User: The target is an SH3 domain-containing protein from Actinomycetes, and the binder is a nanobody.

Target sequence: MRALAAKLTLATVSVALLGGPAHAQVGRDAAGVPGRFVADTEIVAAPGGAVVGMGRNGQRVTINCQAADRNWWHLNAPEAAGWVWQPGQVLREYGTPEPRIC

Starting nanobody: QWQLVESGGGLVQAGGSLRLSCTASGFTVSSYTMGWYRQTAGNEREWVAFINSEGYTEYADSVKGRFTISRDNAKNTVYLQMNSLKPEDTAVYYCAAFPYRGGRPDEYWGQGTPVTVSS

Modelled complex:
Amino acid sequence: MRALAAKLTLATVSVALLGGPAHAQVGRDAAGVPGRFVADTEIVAAPGGAVVGMGRNGQRVTINCQAADRNWWHLNAPEAAGWVWQPGQVLREYGTPEPRIC
Amino acid sequence: QWQLVESGGGLVQAGGSLRLSCTASGFTVSSYTMGWYRQTAGNEREWVAFINSEGYTEYADSVKGRFTISRDNAKNTVYLQMNSLKPEDTAVYYCAAFPYRGGRPDEYWGQGTPVTVSS
């Protein structure tokens, strides 16, 4: 699963801009939730699994979805895409929705 | 050995408020992520709020704007202020501590404090 920046495209204005339905617009359920690391954080291949990268405090991420327990978020970060234990380590941007369950 | 003791649960009318407390022993609450979870019968515990060692807080969408997590380091206690309570908030509320170790932290849980919100 891969997050895209909410390109907005323009969107516009639309929100739906494009003049038609907003099916491909930024902010659809396939688009990630923007966030950032607030601690140096291991990124793992699966919850409890092998480390595949590190997130650094301050780095922006796109959060793709969350596990049913809501503790593990799947995200794209500069070094890797993978899972992180989110409590205390990742914040979503203020005003954004909870990530969808994967 | 680490212990967490929750208190402050009870029966309250919809629209009311409660403050839950979680007092820790064996460790300092400001050194680790502390969180509140809640559980209804037949369901998994769901995350409600956390506060990390840096003071960052976050909330589940269902409670954002109504609940506030905070801590008092002198009392080694974490609070959950619950305002504008709804019947859907009825659950057993658990305090948790998550020492950071990278990857998946260890988990420590209290015994829970029940909250009932009547309509």
């Amino acid at each position: 699963m891969r997050a895209l920046a909410a390109k907005l495209t323009l969107a516009t204005v639309s929100v739906a801009l494009l003049g038609g339905p907003a099916h491909a617009q930024v902010g659809r359920d396939a688009a990630g939730v923007p966030g950032r690391f607030v601690a140096d954080t291991e990124i793992v291949a699966a919850p409890g699994g092998a480390v595949v990268g590190m997130g650094r405090n301050g780095q922006r991420v796109t959060i793709n979805c969350q596990a049913a327990d809501r503790n593990w978020w799947h995200l794209n970060a500069p070094e890797a895409a993978g899972w992180v234990w989110q409590p205390g380590q990742v914040l979503r941007e203020y005003g954004t929705p909870e990530p969808r369950i994967c | 050995q680490w212990q967490l003791v929750e208190s402050g649960g009870g029966l309250v009318q919809a629209g009311g408020s409660l403050r839950l407390s979680c007092t820790a022993s064996g460790f300092t609450v400001s050194s680790y992520t502390m969180g509140w979870y809640r559980q209804t019968a037949g369901n998994e515990r769901e995350w409600v709020a956390f506060i990390n060692s840096e003071g960052y807080t976050e909330y589940a969408d269902s409670v954002k704007g109504r609940f506030t997590i905070s801590r008092d380091n002198a009392k080694n206690t974490v609070y959950l202020q619950m305002n504008s309570l709804k019947p859907e908030d009825t659950a057993v509320y658990y305090c948790a501590a998550f020492p950071y170790r990278g990857g998946r932290p260890d988990e420590y849980w209290g015994q829970g404090t029940p909250v009932t919100v009547s309509s």

What does the site look like?

Advisor: It spans strands and loops, with a largely nonpolar patch at target Trp85, Pro87, Gly88 and Leu91 and charges at target Glu42 and Arg92. The nanobody meets it with all three CDR loops and part of its framework. All structures and binding effects here are computed, and none has been tested experimentally. Numbering runs sequentially along each chain, without an antibody scheme.

User: Call the best design so far the template. What does p.Tyr100Gln do to the starting nanobody?

Advisor: The modelled interface improves, and this becomes the template. In CDR3, Tyr100 hydrogen-bonds to the target's Gly88 backbone and rests against its Gln89, while glutamine has no lasting contact. Gains elsewhere may compensate: binder Glu58 bonds to the target's Arg92 backbone, and binder Phe98 reaches target Pro87.

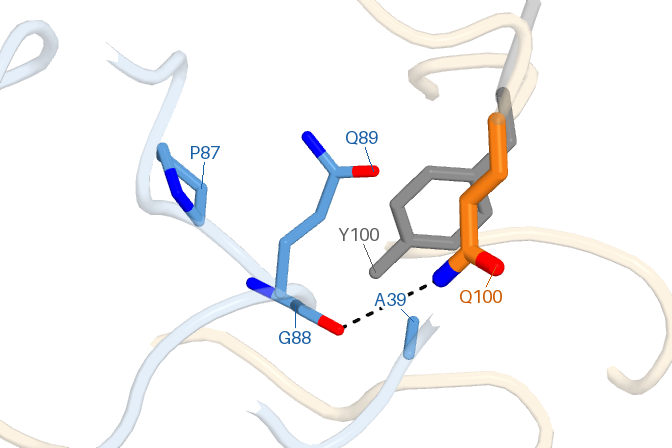
The p.Tyr100Gln swap near target Gly88 and Gln89, with the old side chain gray, the new one orange and target residues blue. In every panel, a dashed line is a polar contact in that particular model; only those that persist from model to model count as bonds in the text.

User: What about p.Arg104Thr?

Advisor: It is a far poorer predicted binder. Arg104 in CDR3 only grazes target Gly48 and Trp72, yet the threonine variant cannot be placed reliably. Such light contacts do not explain the loss.

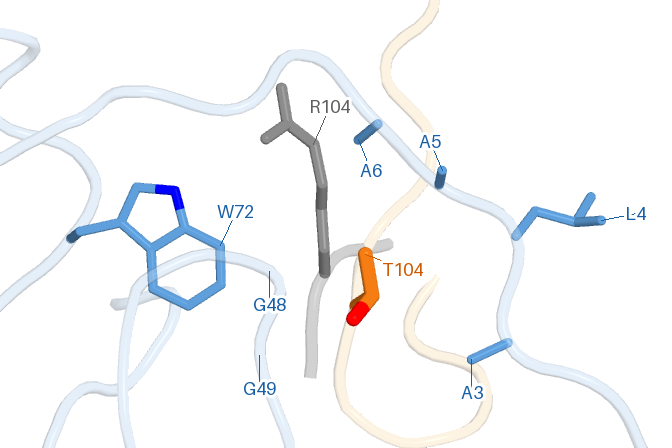
The p.Arg104Thr swap near target Gly48 and Trp72.

User: And p.Arg104Val?

Advisor: This is predicted to impair binding, so the template stays. A short, nonpolar branch replaces the long, charged chain beside target Gly48 and Trp72, and the binding mode becomes uncertain.

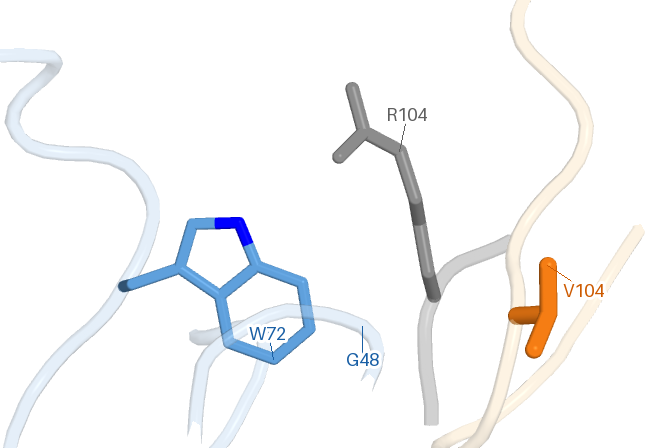
The p.Arg104Val swap, overlaid on the template's pose, near target Gly48 and Trp72.

User: How does p.Tyr56Leu + p.Arg104Tyr fare?

Advisor: The modelled interface deteriorates sharply. CDR2 loses the Tyr56 ring that lies against target Val38 and Leu91, while CDR3 trades a charge for a ring. No dependable pose emerges, and neither swap can be blamed alone.

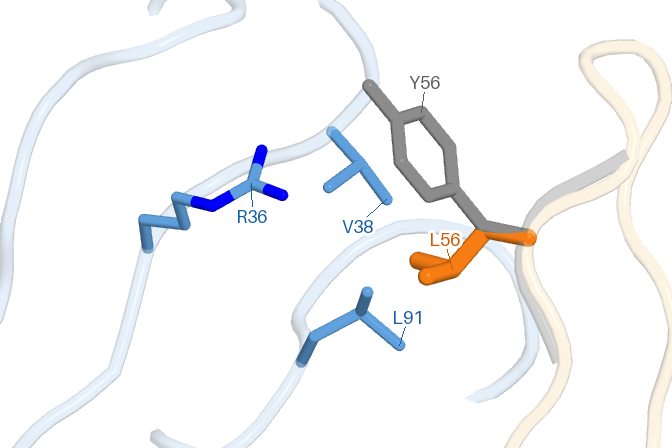
The p.Tyr56Leu swap, overlaid on the template's pose, near target Val38 and Leu91.

User: What happens with p.Glu58Asp + p.Arg104Thr?

Advisor: The pair makes a far better predicted binder, and both swaps enter the template. In CDR2, Glu58 touches target Leu91, bonds to the target's Arg92 backbone and forms a salt bridge with its side chain. Aspartate, one carbon shorter, keeps only the bridge and settles against that arginine. Binder Thr104 now sits against target Trp72.

Since p.Arg104Thr alone fares badly, Asp58 makes the difference in that background, perhaps by holding the charge pair at a more suitable distance. Whether it needs Thr104 is unknown.

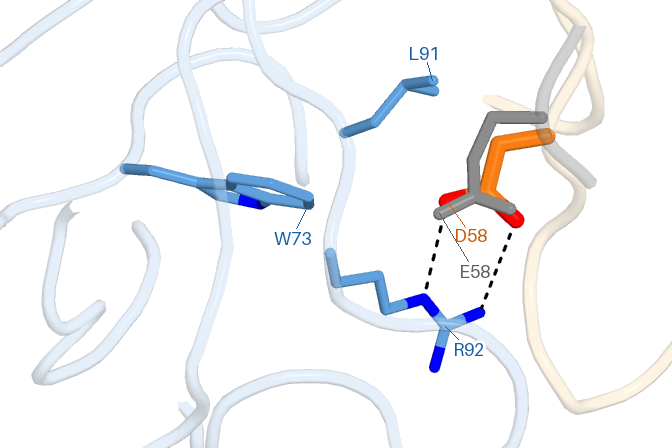
The p.Glu58Asp swap near target Leu91 and Arg92.

User: What of p.Gly103Val + p.Pro105Met?

Advisor: Together they are predicted to impair binding severely. In CDR3, valine preserves glycine's backbone hydrogen bond to target Glu42, but methionine loses proline's contact with target Trp85. Glycine permits unusual backbone angles and proline restricts them, so either swap might also disturb the loop.

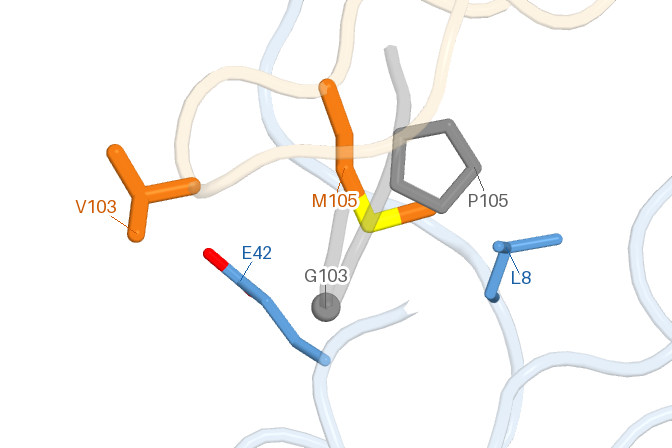
The p.Gly103Val + p.Pro105Met swaps near target Leu8 and Glu42, with the template overlaid on the new pose.

User: And p.Gly103Gln by itself?

Advisor: The modelled interface deteriorates greatly. The bond to target Glu42 survives, glutamine adds contact with target Val44, and binder Asp58 reaches target Leu91. These contacts do not explain the result; the loop may depend on glycine's flexibility.

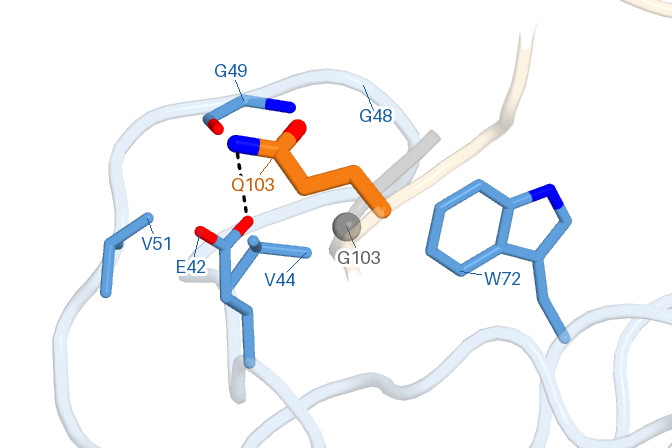
The p.Gly103Gln swap near target Glu42 and Val44.

User: What does the round with p.Gln100Tyr show?

Advisor: It is predicted to improve binding, so tyrosine returns to the template. Glutamine has no stable partner, and tyrosine merely brushes target Glu42, which explains little. The preference is opposite to that in the first round, suggesting that it depends on the swaps since made at binder positions 58 and 104.

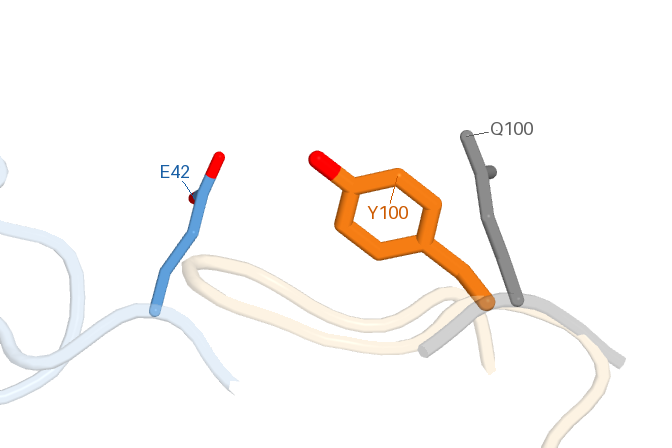
The p.Gln100Tyr swap near target Glu42, with the preceding template overlaid on the new pose.

User: How about p.Asp58Asn + p.Glu107Pro?

Advisor: That gives a much poorer predicted binder, with no trustworthy placement. Neutral asparagine cannot reproduce the salt bridge to target Arg92. Proline may strain CDR3, where Glu107 lightly touches target Leu4 and Trp85. This round cannot separate the two effects.

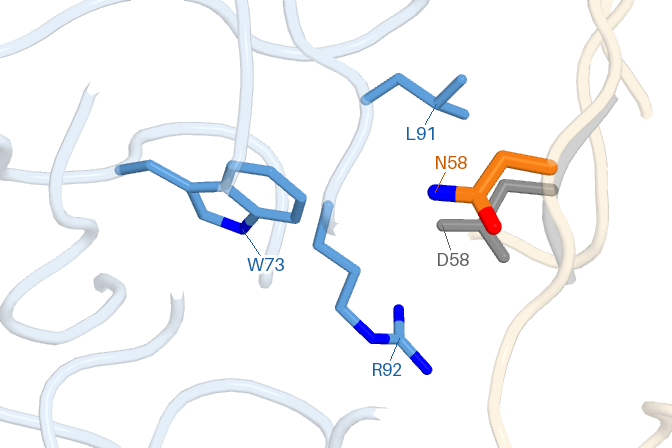
The p.Asp58Asn swap near target Leu91 and Arg92.

User: And p.Asp58Val?

Advisor: Predicted binding is heavily impaired, and the pose is uncertain. Valine offers neither charge nor side-chain hydrogen bonds to target Arg92, so this single swap supports the inference that the acid matters.

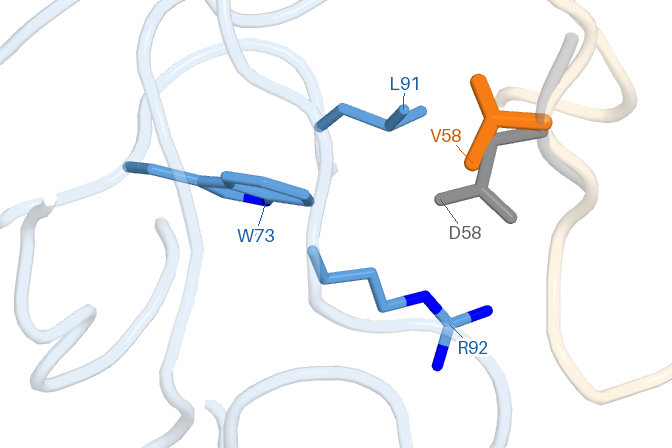
The p.Asp58Val swap, overlaid on the template's pose, near target Leu91 and Arg92.

User: What does p.Arg101Tyr do?

Advisor: The modelled interface deteriorates markedly. Neither residue at this CDR3 position holds a persistent target contact, but the nanobody shifts. An indirect effect of charge or loop shape is plausible.

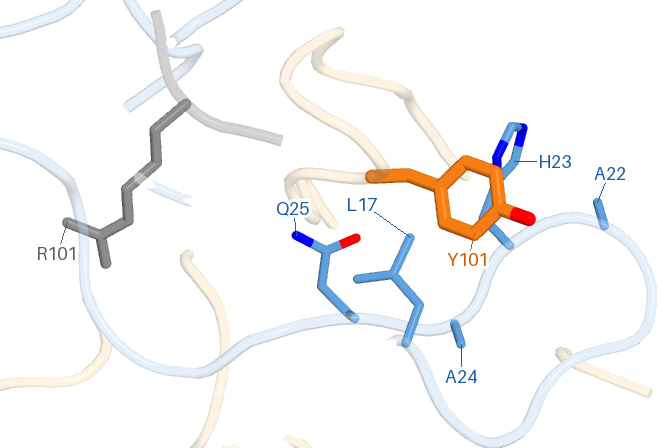
The p.Arg101Tyr swap near target His23 and Gln25, with the template overlaid on the new pose.

User: What about p.Phe98Tyr?

Advisor: It is a far poorer predicted binder. Both rings at this CDR3 position lie against target Trp85, so the contacts offer no explanation. Possibly the added hydroxyl is costly to bury without a partner.

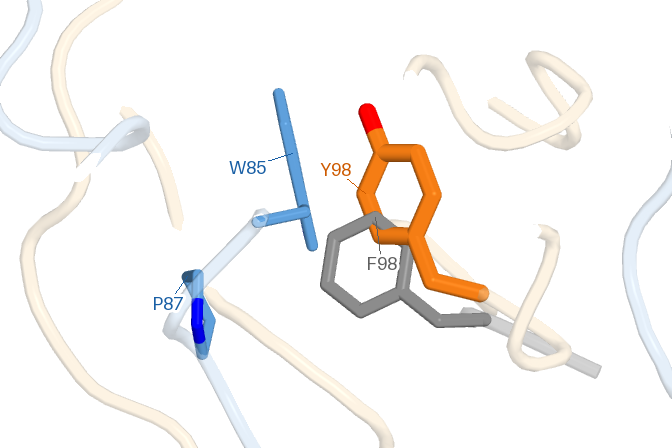
The p.Phe98Tyr swap near target Trp85 and Pro87.

User: How does p.Thr33Val fare?

Advisor: It is predicted to impair binding greatly. In CDR1, valine meets target Pro87 and Gly88 just as threonine does. Their shapes are similar, which suggests a role for threonine's hydroxyl, although it shows no hydrogen bond to the target.

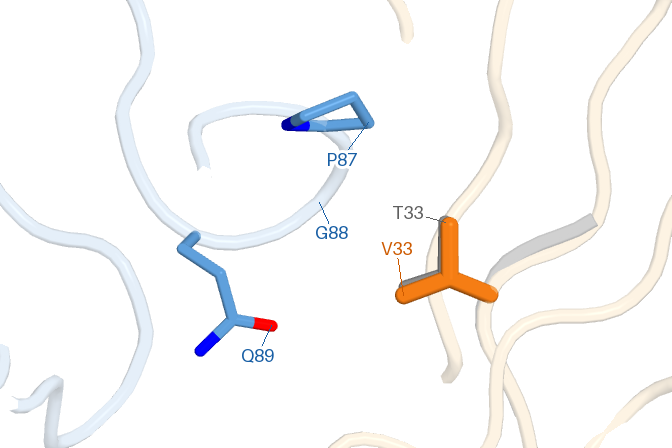
The p.Thr33Val swap near target Pro87 and Gly88.

User: And p.Thr33Asn?

Advisor: Here too the modelled interface deteriorates sharply. Asparagine keeps contact with target Gly88 but loses target Pro87. Taken with valine, this suggests that the position needs both threonine's compact branch and its hydroxyl.

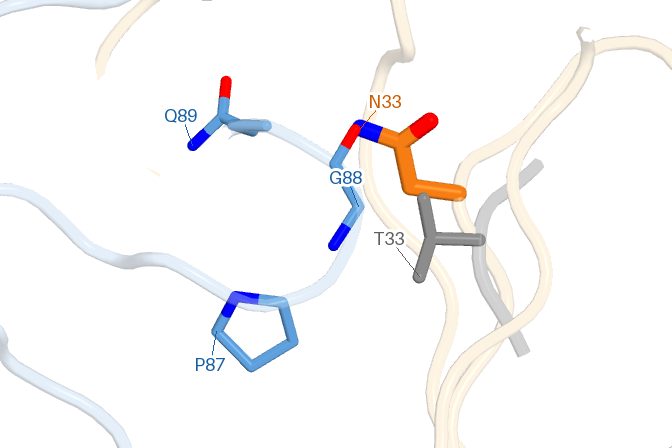
The p.Thr33Asn swap near target Pro87 and Gly88.

User: What happens with p.Thr104Glu?

Advisor: A much poorer predicted binder results. In the current template, Thr104 only skims target Gly48, and with glutamate the complex has no reliable arrangement. A longer, negative side chain may suit this spot badly, but the contacts leave the cause open.

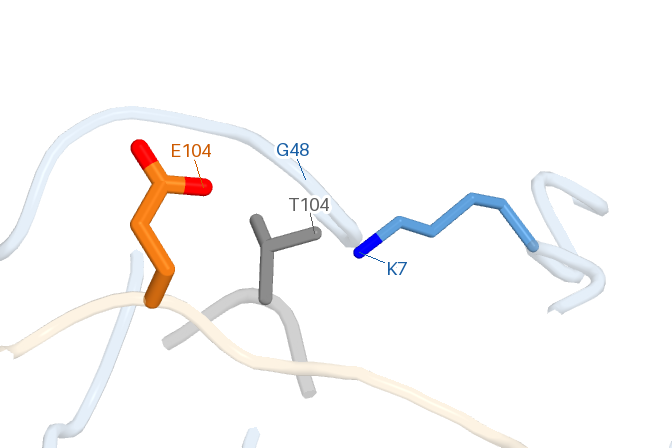
The p.Thr104Glu swap, overlaid on the template's pose, near target Lys7 and Gly48.

User: What about p.Phe98Ile?

Advisor: The modelled interface deteriorates. Phenylalanine rests against target Trp85, whereas isoleucine only grazes target Trp85, Pro87 and Gln89. Binder Tyr37 gains contact with the first two and moves its hydrogen bond from target Asn71 to Trp85. Binder Thr33 and Trp47 lose target Pro87 and Arg70, respectively. A branched chain probably covers the flat tryptophan less well.

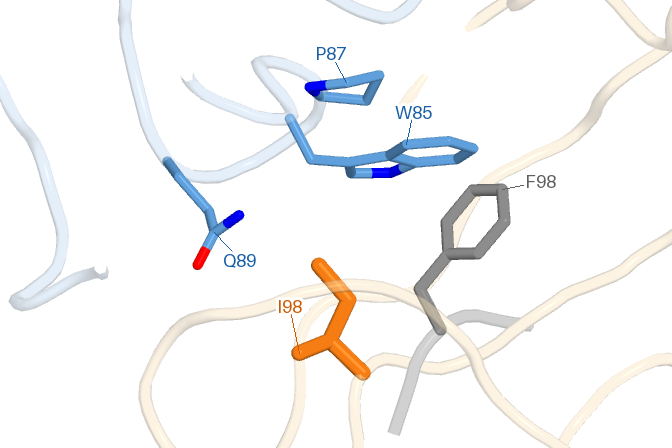
The p.Phe98Ile swap near target Trp85, Pro87 and Gln89.

User: And p.Tyr56Asp + p.Phe98Asn?

Advisor: Predicted binding is essentially unchanged, and the template stays. Binder Asp56 keeps target Leu91 but loses Val38, while binder Asn98 just brushes target Trp85 and Gln89. The nanobody shifts: its framework Tyr37, Arg45 and Glu46 gain contacts with target Trp85, Asn71 and Asp69, respectively. Meanwhile, binder Thr33 leaves target Pro87, and binder Tyr37 and Gly103 lose their hydrogen bonds to target Asn71 and Glu42. The new framework contacts may offset the missing rings.

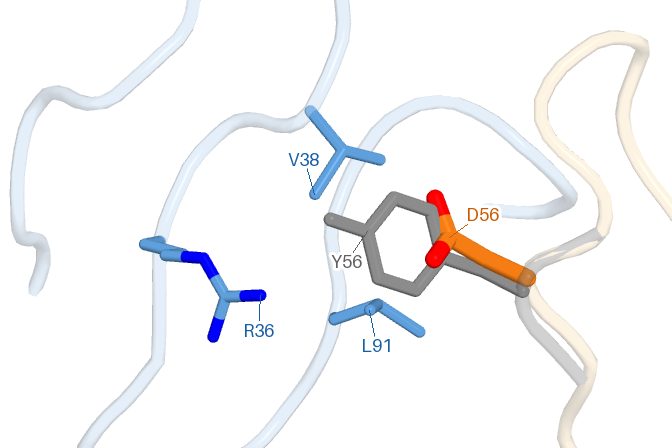
The p.Tyr56Asp swap near target Val38 and Leu91.

User: Which design comes out best overall?

Advisor: The template from the eighth round, a far better predicted binder than the start. With binder position 100 back to tyrosine, its net change is p.Glu58Asp + p.Arg104Thr.

Final nanobody: QWQLVESGGGLVQAGGSLRLSCTASGFTVSSYTMGWYRQTAGNEREWVAFINSEGYTDYADSVKGRFTISRDNAKNTVYLQMNSLKPEDTAVYYCAAFPYRGGTPDEYWGQGTPVTVSS

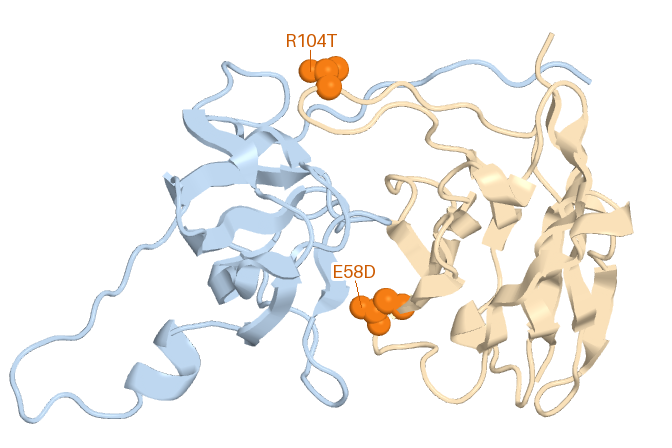
The whole final complex, with the target pale blue, the binder pale orange and side chains that differ from the start as orange spheres.

User: What does this target want from a binder?

Advisor: The predictions favor a short acid at binder position 58 facing target Arg92, in combination with threonine at binder position 104. That arginine also forms a salt bridge with binder Asp61 and a hydrogen bond with the binder's Tyr59 backbone.

Across target Trp85, Pro87, Gly88 and Leu91, they favor the binder's small, polar Thr33 alongside the rings of Phe50, Tyr56, Phe98 and Pro105, although a shifted pose tolerates losing the rings at 56 and 98 together. Binder Asn52 bonds to target Gly88, and framework Tyr37 and Trp47 hold target Asn71 and Arg70, but no swap probes these contacts.

In CDR3, the predictions favor keeping Arg101 and flexible Gly103, with Tyr100 preferred in the final background. They disfavor removing the binder's charge at 58, putting glutamate at 104, enlarging Gly103, and even seemingly mild swaps such as p.Thr33Val and p.Phe98Tyr.